# Side-chain swaps in a nanobody against SoxS

The target is the SoxS protein from Alphaproteobacteria.

Target sequence: MLMVEQDGCAYCRMWNADLGPIYPKTPEGKLAPLEHVQLRSDWDSGLEIGPRPVFTPTFILLEGTREVGRIEGYPGEDFFWGLLGMALRSAGADLPQPQ

Starting nanobody, numbered sequentially along the chain: QVQLVESGGGLVQAGDSLRLSCAASGRTSSIYAVAWFRQAPGKEREFVAAILWKYDLAYYADSVRGRFTISKDNAKNTVNLRMNSLKSEDTAIYYCAAVSSPNLKGPGRPEDYDYWGQGTQVTVSS

In silico complex, binder last:
């Protein structure tokens, strides 16, 4: 998964503080390892993705080089995990449904 | 520019059910999330429930989980709060709030919501 960020992005810093330390340890983080990219870099070179992000952070879920899901913005931890779970299941990921 | 109007408040007995509606008008396609907050006399405004508009993803305060249900009606641009097993502690003015930004500190932060309704009174008598 790509995290598209930029300098001065308060919600990028908030995600990194809230979830950055724990994300790699989660089932979601192991299925979709995170790579941080700068909005103004050539991060999308060679990728098959949708529109250029208008929000930072923007999270782009990849299968190979193809976008299979996207989370625009960071709406806090509770909403983020719900959105990521939906995106991963929609892409065919084998995650347990919460009861 | 979004306008919100709450309806469905009233006086009920403890254990009764009540359904609140929040009608949205204006640039409703830009709405990211809608939430219900409530304020009892002499207390601070508290979070009740929130829903992500496009994803049908709902969150609840612990005090109402299992009793209240938030849902949306896309055809009517309304968000509903079905309140079951009402208690006297649920007596408050209930406010609908909306936000267009996907950048939030969480579902229960009033500061994140840009648009507010006028409120509807819910009174639960014993």
């Amino acid at each position: 998964m790509l995290m598209v960020e930029q300098d001065g992005c308060a919600y990028c810093r908030m995600w990194n503080a809230d979830l950055g330390p724990i994300y790699p340890k989660t089932p979601e983080g192991k299925l979709a390892p995170l790579e941080h990219v700068q909005l103004r870099s050539d991060w999308d070179s060679g990728l098959e993705i949708g529109p250029r992000p208008v929000f930072t952070p923007t999270f782009i879920l990849l299968e190979g080089t193809r976008e299979v899901g996207r989370i625009e913005g960071y709406p806090g931890e509770d909403f983020f995990w719900g959105l990521l779970g939906m995106a991963l299941r929609s892409a065919g990921a084998d995650l347990p449904q919460p009861q | 520019q979004v306008q919100l109007v709450e309806s469905g408040g009233g006086l009920v007995q403890a254990g009764d059910s009540l359904r609140l509606s929040c009608a949205a008008s204006g640039r409703t396609s830009s709405i990211y999330a809608v939430a219900w907050f409530r304020q009892a006399p002499g207390k601070e405004r508290e979070f009740v429930a929130a829903i992500l508009w496009k994803y049908d993803l709902a969150y609840y305060a612990d005090s109402v989980r299992g009793r209240f249900t938030i849902s949306k009606d896309n055809a009517k641009n309304t968000v509903n709060l079905r309140m079951n097993s009402l208690k006297s502690e649920d007596t408050a003015i209930y406010y609908c709030a909306a936000v267009s930004s996907p950048n939030l500190k969480g579902p229960g932060r009033p500061e994140d919501y840009d648009y507010w309704g006028q409120g509807t009174q819910v009174t639960v008598s014993s």

Every structure and outcome here comes from computational prediction, and none has been measured in an experiment.

## Round 1

Problem: Binder L104 rests against target P75 and F79, with backbone hydrogen bonds to Y74 and G76. What does L104M do?

Solution: It is predicted to stabilize the complex and becomes the current lead. M104 keeps both bonds and the P75 contact but leaves F79. Methionine's flexibility may help, though the contacts don't explain the gain.

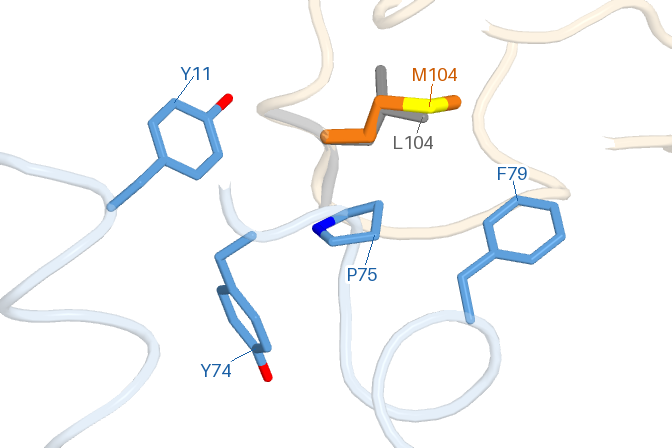
L104M beside target Y74, P75 and F79, with the old side chain gray, the new one orange and target residues blue. Only one of the repeated predictions is pictured each time, with dashes for its possible hydrogen bonds; the text goes by what most predictions agree on, which may be fewer bonds.

## Round 2

Problem: Binder Y32 touches target P75, while binder L52 meets target F79 and L83. How do Y32G and L52A fare together?

Solution: Strong destabilization is predicted, and the nanobody cannot be placed reliably. Shrinking both side chains probably removes too much hydrophobic packing.

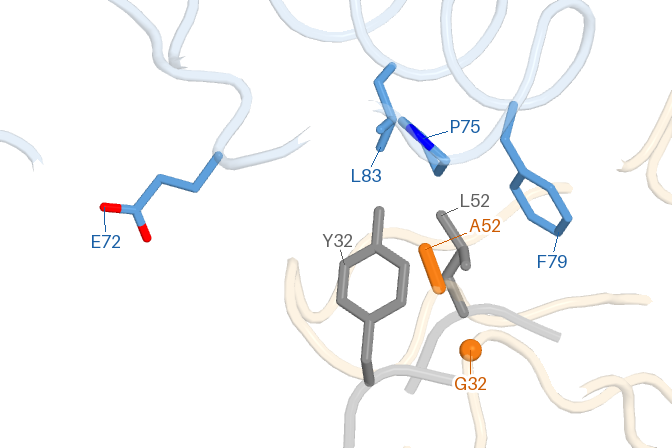
Y32G and L52A near target P75, F79 and L83.

## Round 3

Problem: Binder L52 covers target F79 and L83. Binder N103 touches target Y11 and hydrogen-bonds to the T56 and Y74 backbones. What follows from L52N with N103F?

Solution: The pair is predicted to destabilize the complex greatly. N52 retains only target F79, while F103 lies against target Y11, F55 and G73 without either hydrogen bond. The added packing apparently cannot repay these losses.

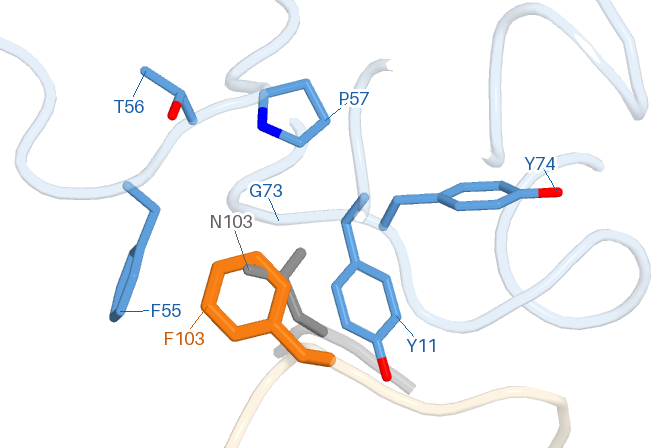
N103F among target Y11, F55, T56, G73 and Y74.

## Round 4

Problem: Binder L57 sits on helical target residues G82, L83 and M86, and binder Y59 hydrogen-bonds to target D78. What happens with L57E and Y59D?

Solution: The modelled complex is much less stable. E57 trades target M86 for F79, and D59 loses the hydrogen bond while sitting near the negative D78. Charge repulsion and an acid on a greasy surface may both contribute.

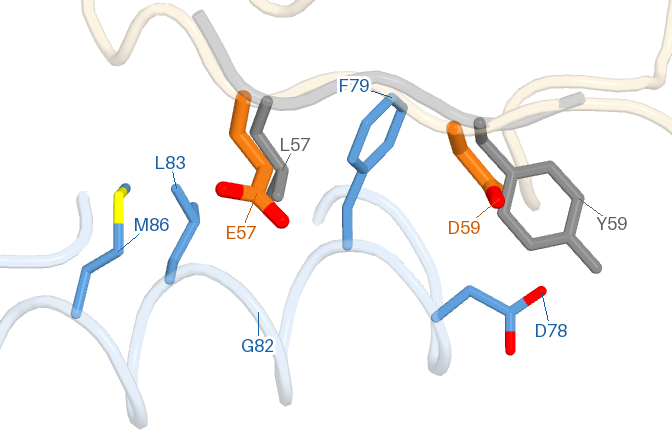
L57E and Y59D along target D78, F79, G82, L83 and M86.

## Round 5

Problem: Binder Y32 contacts target P75, and binder K105 contacts target M14. What comes of Y32F plus K105R?

Solution: These swaps are predicted to stabilize the complex, and both join M104 in the current lead. F32 adds target L83, R105 stays on target M14, and binder Y59 and M104 now reach target F79. Better hydrophobic packing is plausible, though neither swap is tested alone.

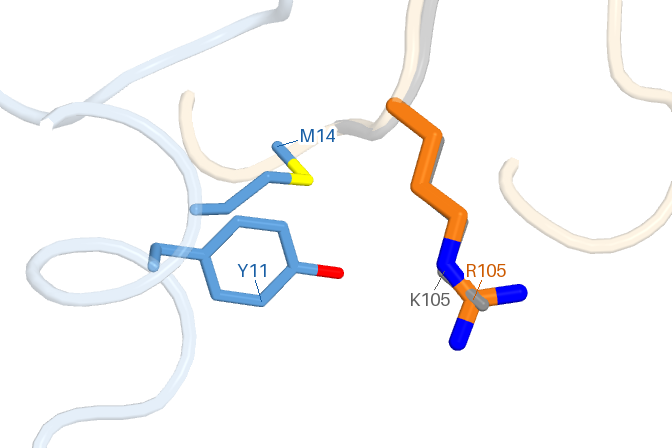
K105R beside target Y11 and M14.

## Round 6

Problem: In CDR3, binder P102 nestles against target F55, E72 and G73. What is the effect of P102F?

Solution: A large loss of stability is predicted. F102 meets the same residues, but binder N103 loses its hydrogen bond to target T56 and gains one to Y11. Proline's rigidity probably helps position its neighbor.

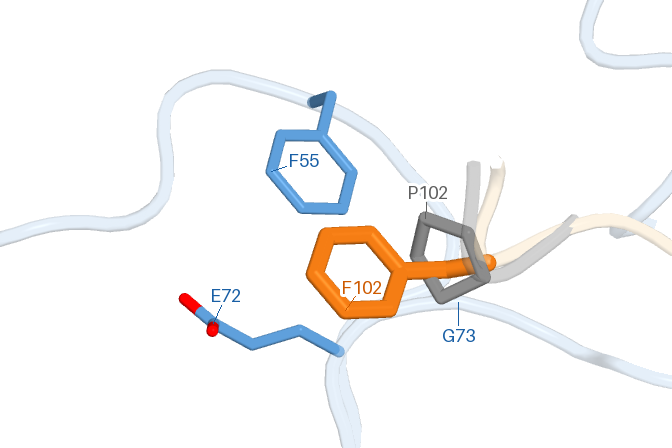
P102F against target F55, E72 and G73.

## Round 7

Problem: Binder L52 touches target F79 and L83, and binder P107 touches target D78 and F79. How does L52E with P107R compare?

Solution: The combination is predicted to destabilize the complex severely. No dependable binding geometry emerges, so contacts cannot explain why.

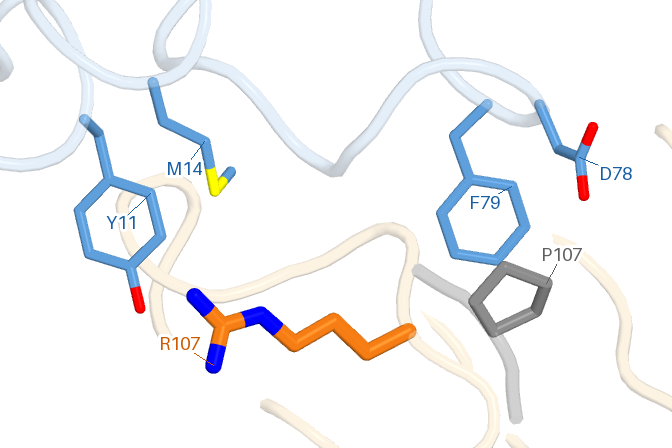
P107R overlaid on the earlier design's pose, near target D78 and F79.

## Round 8

Problem: Binder F32 meets target P75 and L83, binder L52 meets target F79 and L83, and binder P102 meets target F55, E72 and G73. What do F32R, L52M and P102L produce?

Solution: Predicted stability falls sharply, leaving the nanobody's placement uncertain. Losing the aromatic ring or the rigid proline could be responsible, but the three effects cannot be separated.

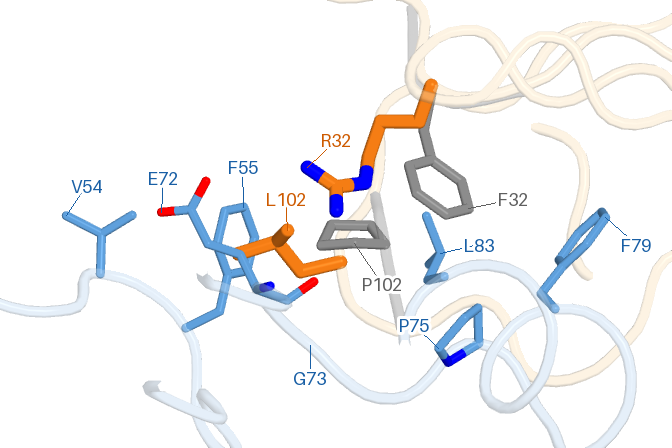
F32R and P102L superimposed on the earlier pose, with target F55, E72, P75 and L83.

## Round 9

Problem: Binder Y59 lies against target D78 and F79, hydrogen-bonding to the D78 backbone. Binder R105 touches target M14. What about Y59L with R105K?

Solution: Predicted stability is essentially unchanged, so the current lead stays. L59 keeps the packing without the bond, and K105 still touches M14. New contacts from binder A50 and L57 to target F79 may offset what is lost.

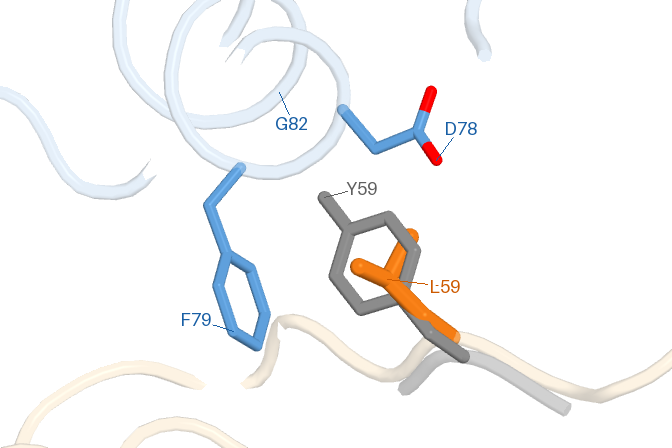
Y59L beside target D78, F79 and G82.

## Round 10

Problem: Binder R105 leans on target M14, and binder P107 on target D78 and F79. Where do R105K and P107R leave the design?

Solution: The computed complex is about as stable as before, and neither swap is kept. R107 adds a salt bridge to target D78, perhaps balanced by a lost backbone hydrogen bond between binder G106 and target P75.

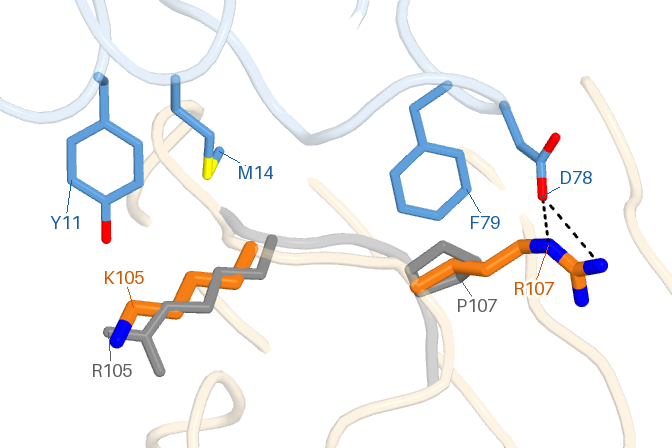
R105K and P107R with target M14, D78 and F79.

## Round 11

Problem: Binder Y59 contacts target D78 and F79 and bonds to the D78 backbone. What does Y59L do alone?

Solution: It leaves predicted stability about level and is not adopted. Contacts shift as in round 9, suggesting that the tyrosine's hydrogen bond is dispensable when leucine supplies the packing.

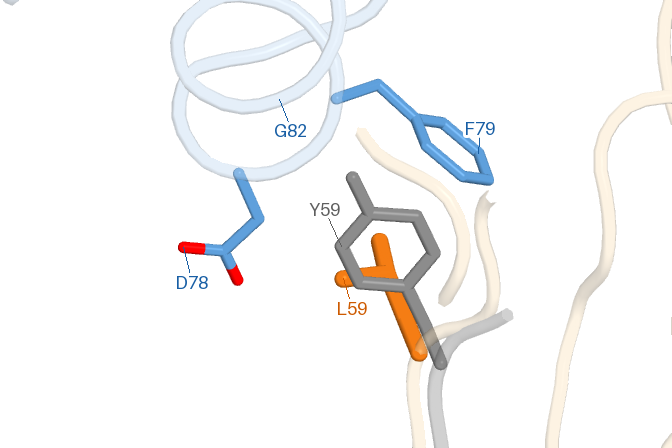
Y59L near target D78, F79 and G82.

## Round 12

Problem: In CDR1, binder F32 presses against target P75 and L83. How does F32L fare?

Solution: This single swap is predicted to destabilize the complex markedly, with no trustworthy pose. Leucine is also hydrophobic, so the ring's size or flat shape likely matters.

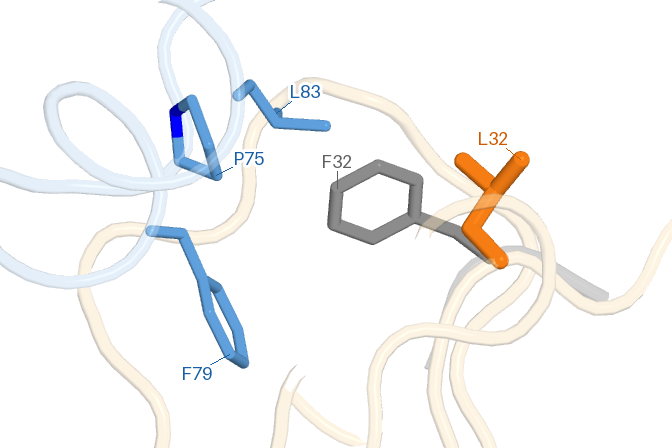
F32L placed on the earlier pose, beside target P75, F79 and L83.

## Round 13

Problem: Binder M104 touches target P75 and F79 and shares backbone hydrogen bonds with Y74 and G76. What results from M104W?

Solution: Destabilization is predicted. W104 keeps those contacts and adds a hydrogen bond to the target P75 backbone, but binder G106 loses its own bond there and binder P107 leaves target D78. The bulky ring may displace the loop.

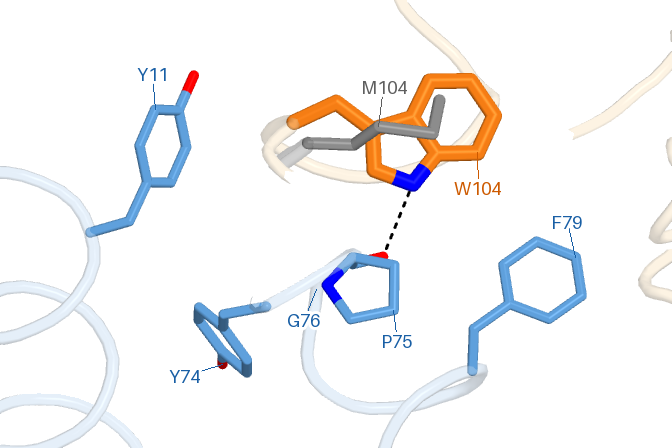
M104W among target Y74, P75, G76 and F79.

## Round 14

Problem: Binder L57 covers target G82, L83 and M86, while binder Y59 and P107 both meet target D78 and F79. What happens with L57K, Y59P and P107N?

Solution: Together they are predicted to destabilize the complex heavily. K57 retains only target G82 and N107 only F79, while P59 packs without a hydrogen bond. Backbone bonds to target P75 and G76 also disappear, so the damage probably extends beyond the uncovered helix.

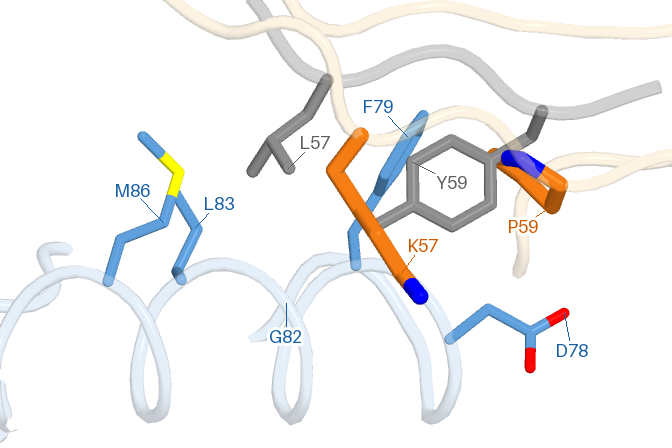
L57K and Y59P along target D78, F79, G82, L83 and M86.

## Round 15

Problem: Binder N103 touches target Y11 and bonds to the T56 and Y74 backbones, while binder R105 touches target M14. What do N103M and R105M change?

Solution: The complex loses predicted stability. M105 still meets target M14. M103 contacts target Y11, F55 and G73 and bonds to Y11 through its backbone, but the missing asparagine hydrogen bonds are a likely cost.

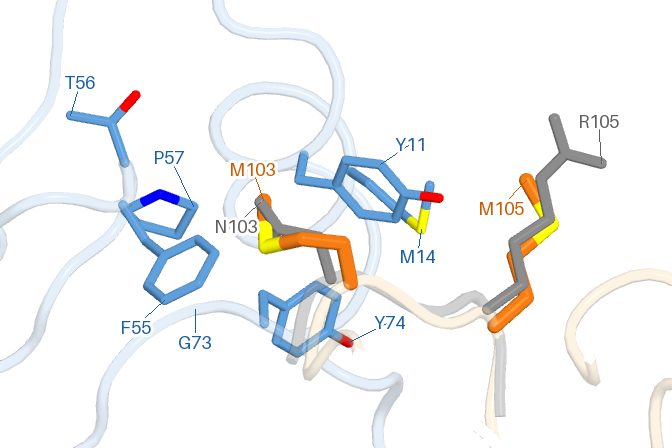
N103M and R105M near target Y11, M14, T56 and Y74.

## Round 16

Problem: Binder A50 grazes target F79, binder R105 meets target M14, and binder G106 shares a backbone hydrogen bond with target P75. How do A50T, R105S and G106S perform?

Solution: The trio is predicted to destabilize the complex. T50 gains packing on target F79 as binder M104 loses it, S105 keeps target M14, and S106 only brushes P75. Glycine may suit this turn better, though its role is not isolated.

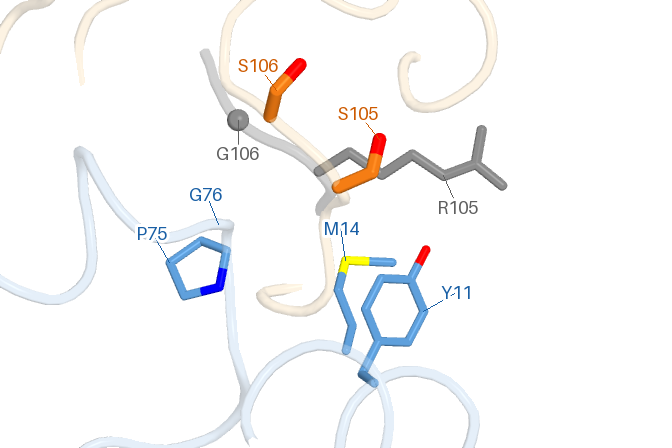
R105S and G106S beside target M14, P75 and G76.

## Round 17

Problem: Binder L52 rests on target F79 and L83, and binder Y59 and P107 on target D78 and F79. What comes of combining L52E, Y59L and P107R?

Solution: The set is predicted to stabilize the complex, and all three enter the current lead. Each position keeps its packing partners, R107 forms a salt bridge with target D78, and binder L57 gains target F79. Only Y59L, neutral alone, separates this design from round 7, so the swaps appear interdependent. Perhaps the smaller leucine makes room for the other two.

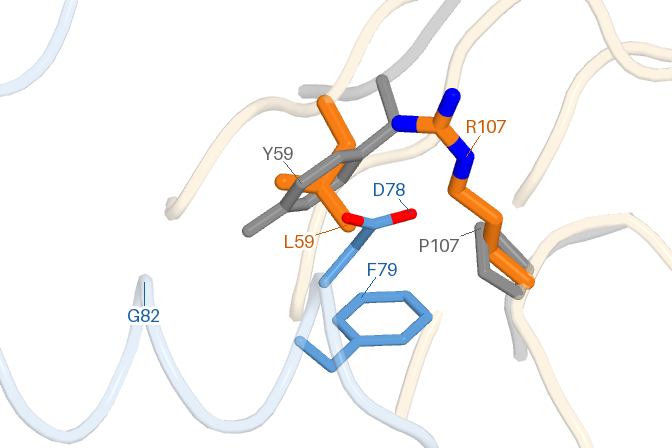
Y59L and P107R against target D78, F79 and G82.

## Round 18

Problem: Binder L57 spans target F79, G82, L83 and M86, and binder R105 touches target M14. What follows from L57I and R105F?

Solution: A steep drop in stability is predicted. F105 adds target Y11, but binder I57 and R107 both lose target F79. Poorer coverage of that ring may contribute, though such modest changes hardly explain the size of the drop.

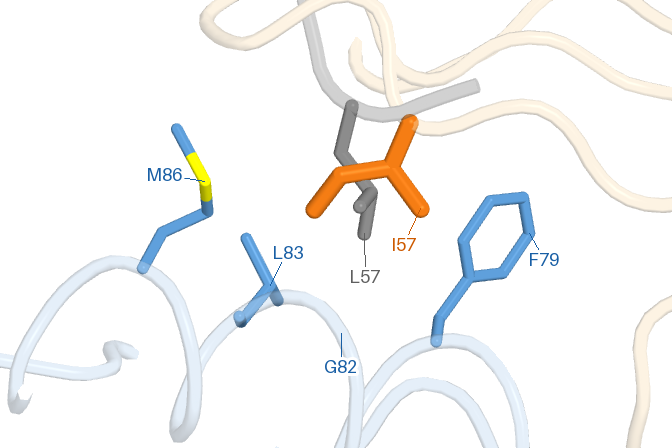
L57I beside target F79, G82, L83 and M86.

## Round 19

Problem: Binder A33 contacts target F79, binder Y55 contacts target M86, and binder P102 contacts target F55, E72 and G73. What do A33P, Y55L and P102D do?

Solution: They are predicted to destabilize the complex substantially, and no credible pose results. Losing proline 102 is a plausible cause given round 6, but the other swaps may also matter.

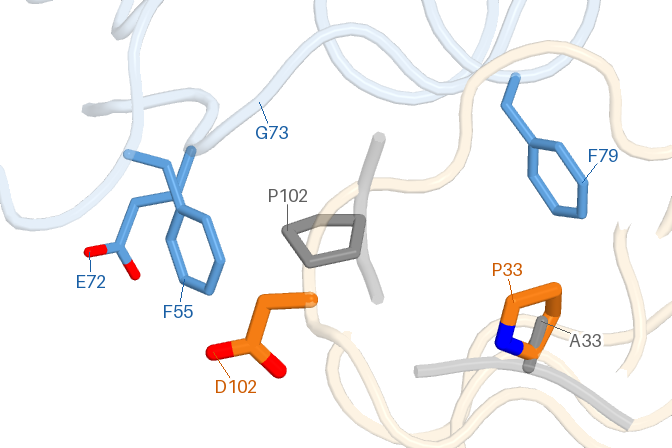
A33P and P102D mapped onto the earlier pose, with target F55, E72, G73 and F79.

## What SoxS wants from a binder

The best design comes from round 17. It carries Y32F, L52E, Y59L, L104M, K105R and P107R, and its complex is predicted, with a confident interface, to be far more stable than the starting one.

Final sequence: QVQLVESGGGLVQAGDSLRLSCAASGRTSSIFAVAWFRQAPGKEREFVAAIEWKYDLALYADSVRGRFTISKDNAKNTVNLRMNSLKSEDTAIYYCAAVSSPNMRGRGRPEDYDYWGQGTQVTVSS

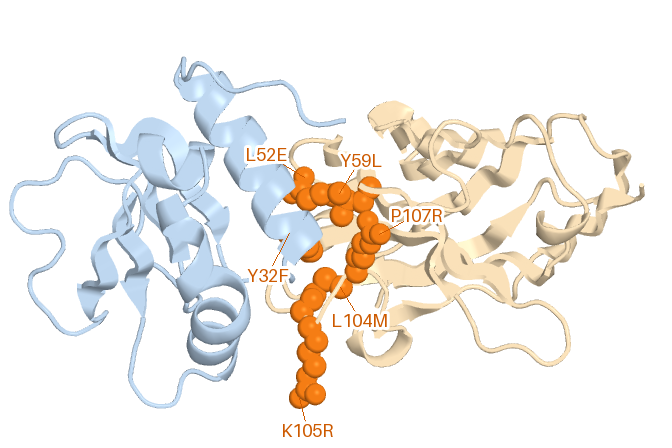
The final complex, with the target pale blue, the binder pale orange and side chains that differ from the start as orange spheres.

The predictions favor hydrophobic cover over target P75, F79, L83 and M86, supplied by phenylalanine at binder position 32, leucine at 57 and a slender methionine at 104. In CDR3, they favor proline at 102, asparagine at 103 to hydrogen-bond with the target backbone, arginine or lysine at 105, and probably glycine at 106. Binder R107 pairs with target D78, but a gain appears only alongside binder E52 and L59.

They disfavor removing the ring at binder position 32, replacing P102 or N103, and putting tryptophan at 104. Designs with a charge at 57 or an acid at 59 also fare poorly, although that evidence, like the evidence for 103, comes from combined swaps.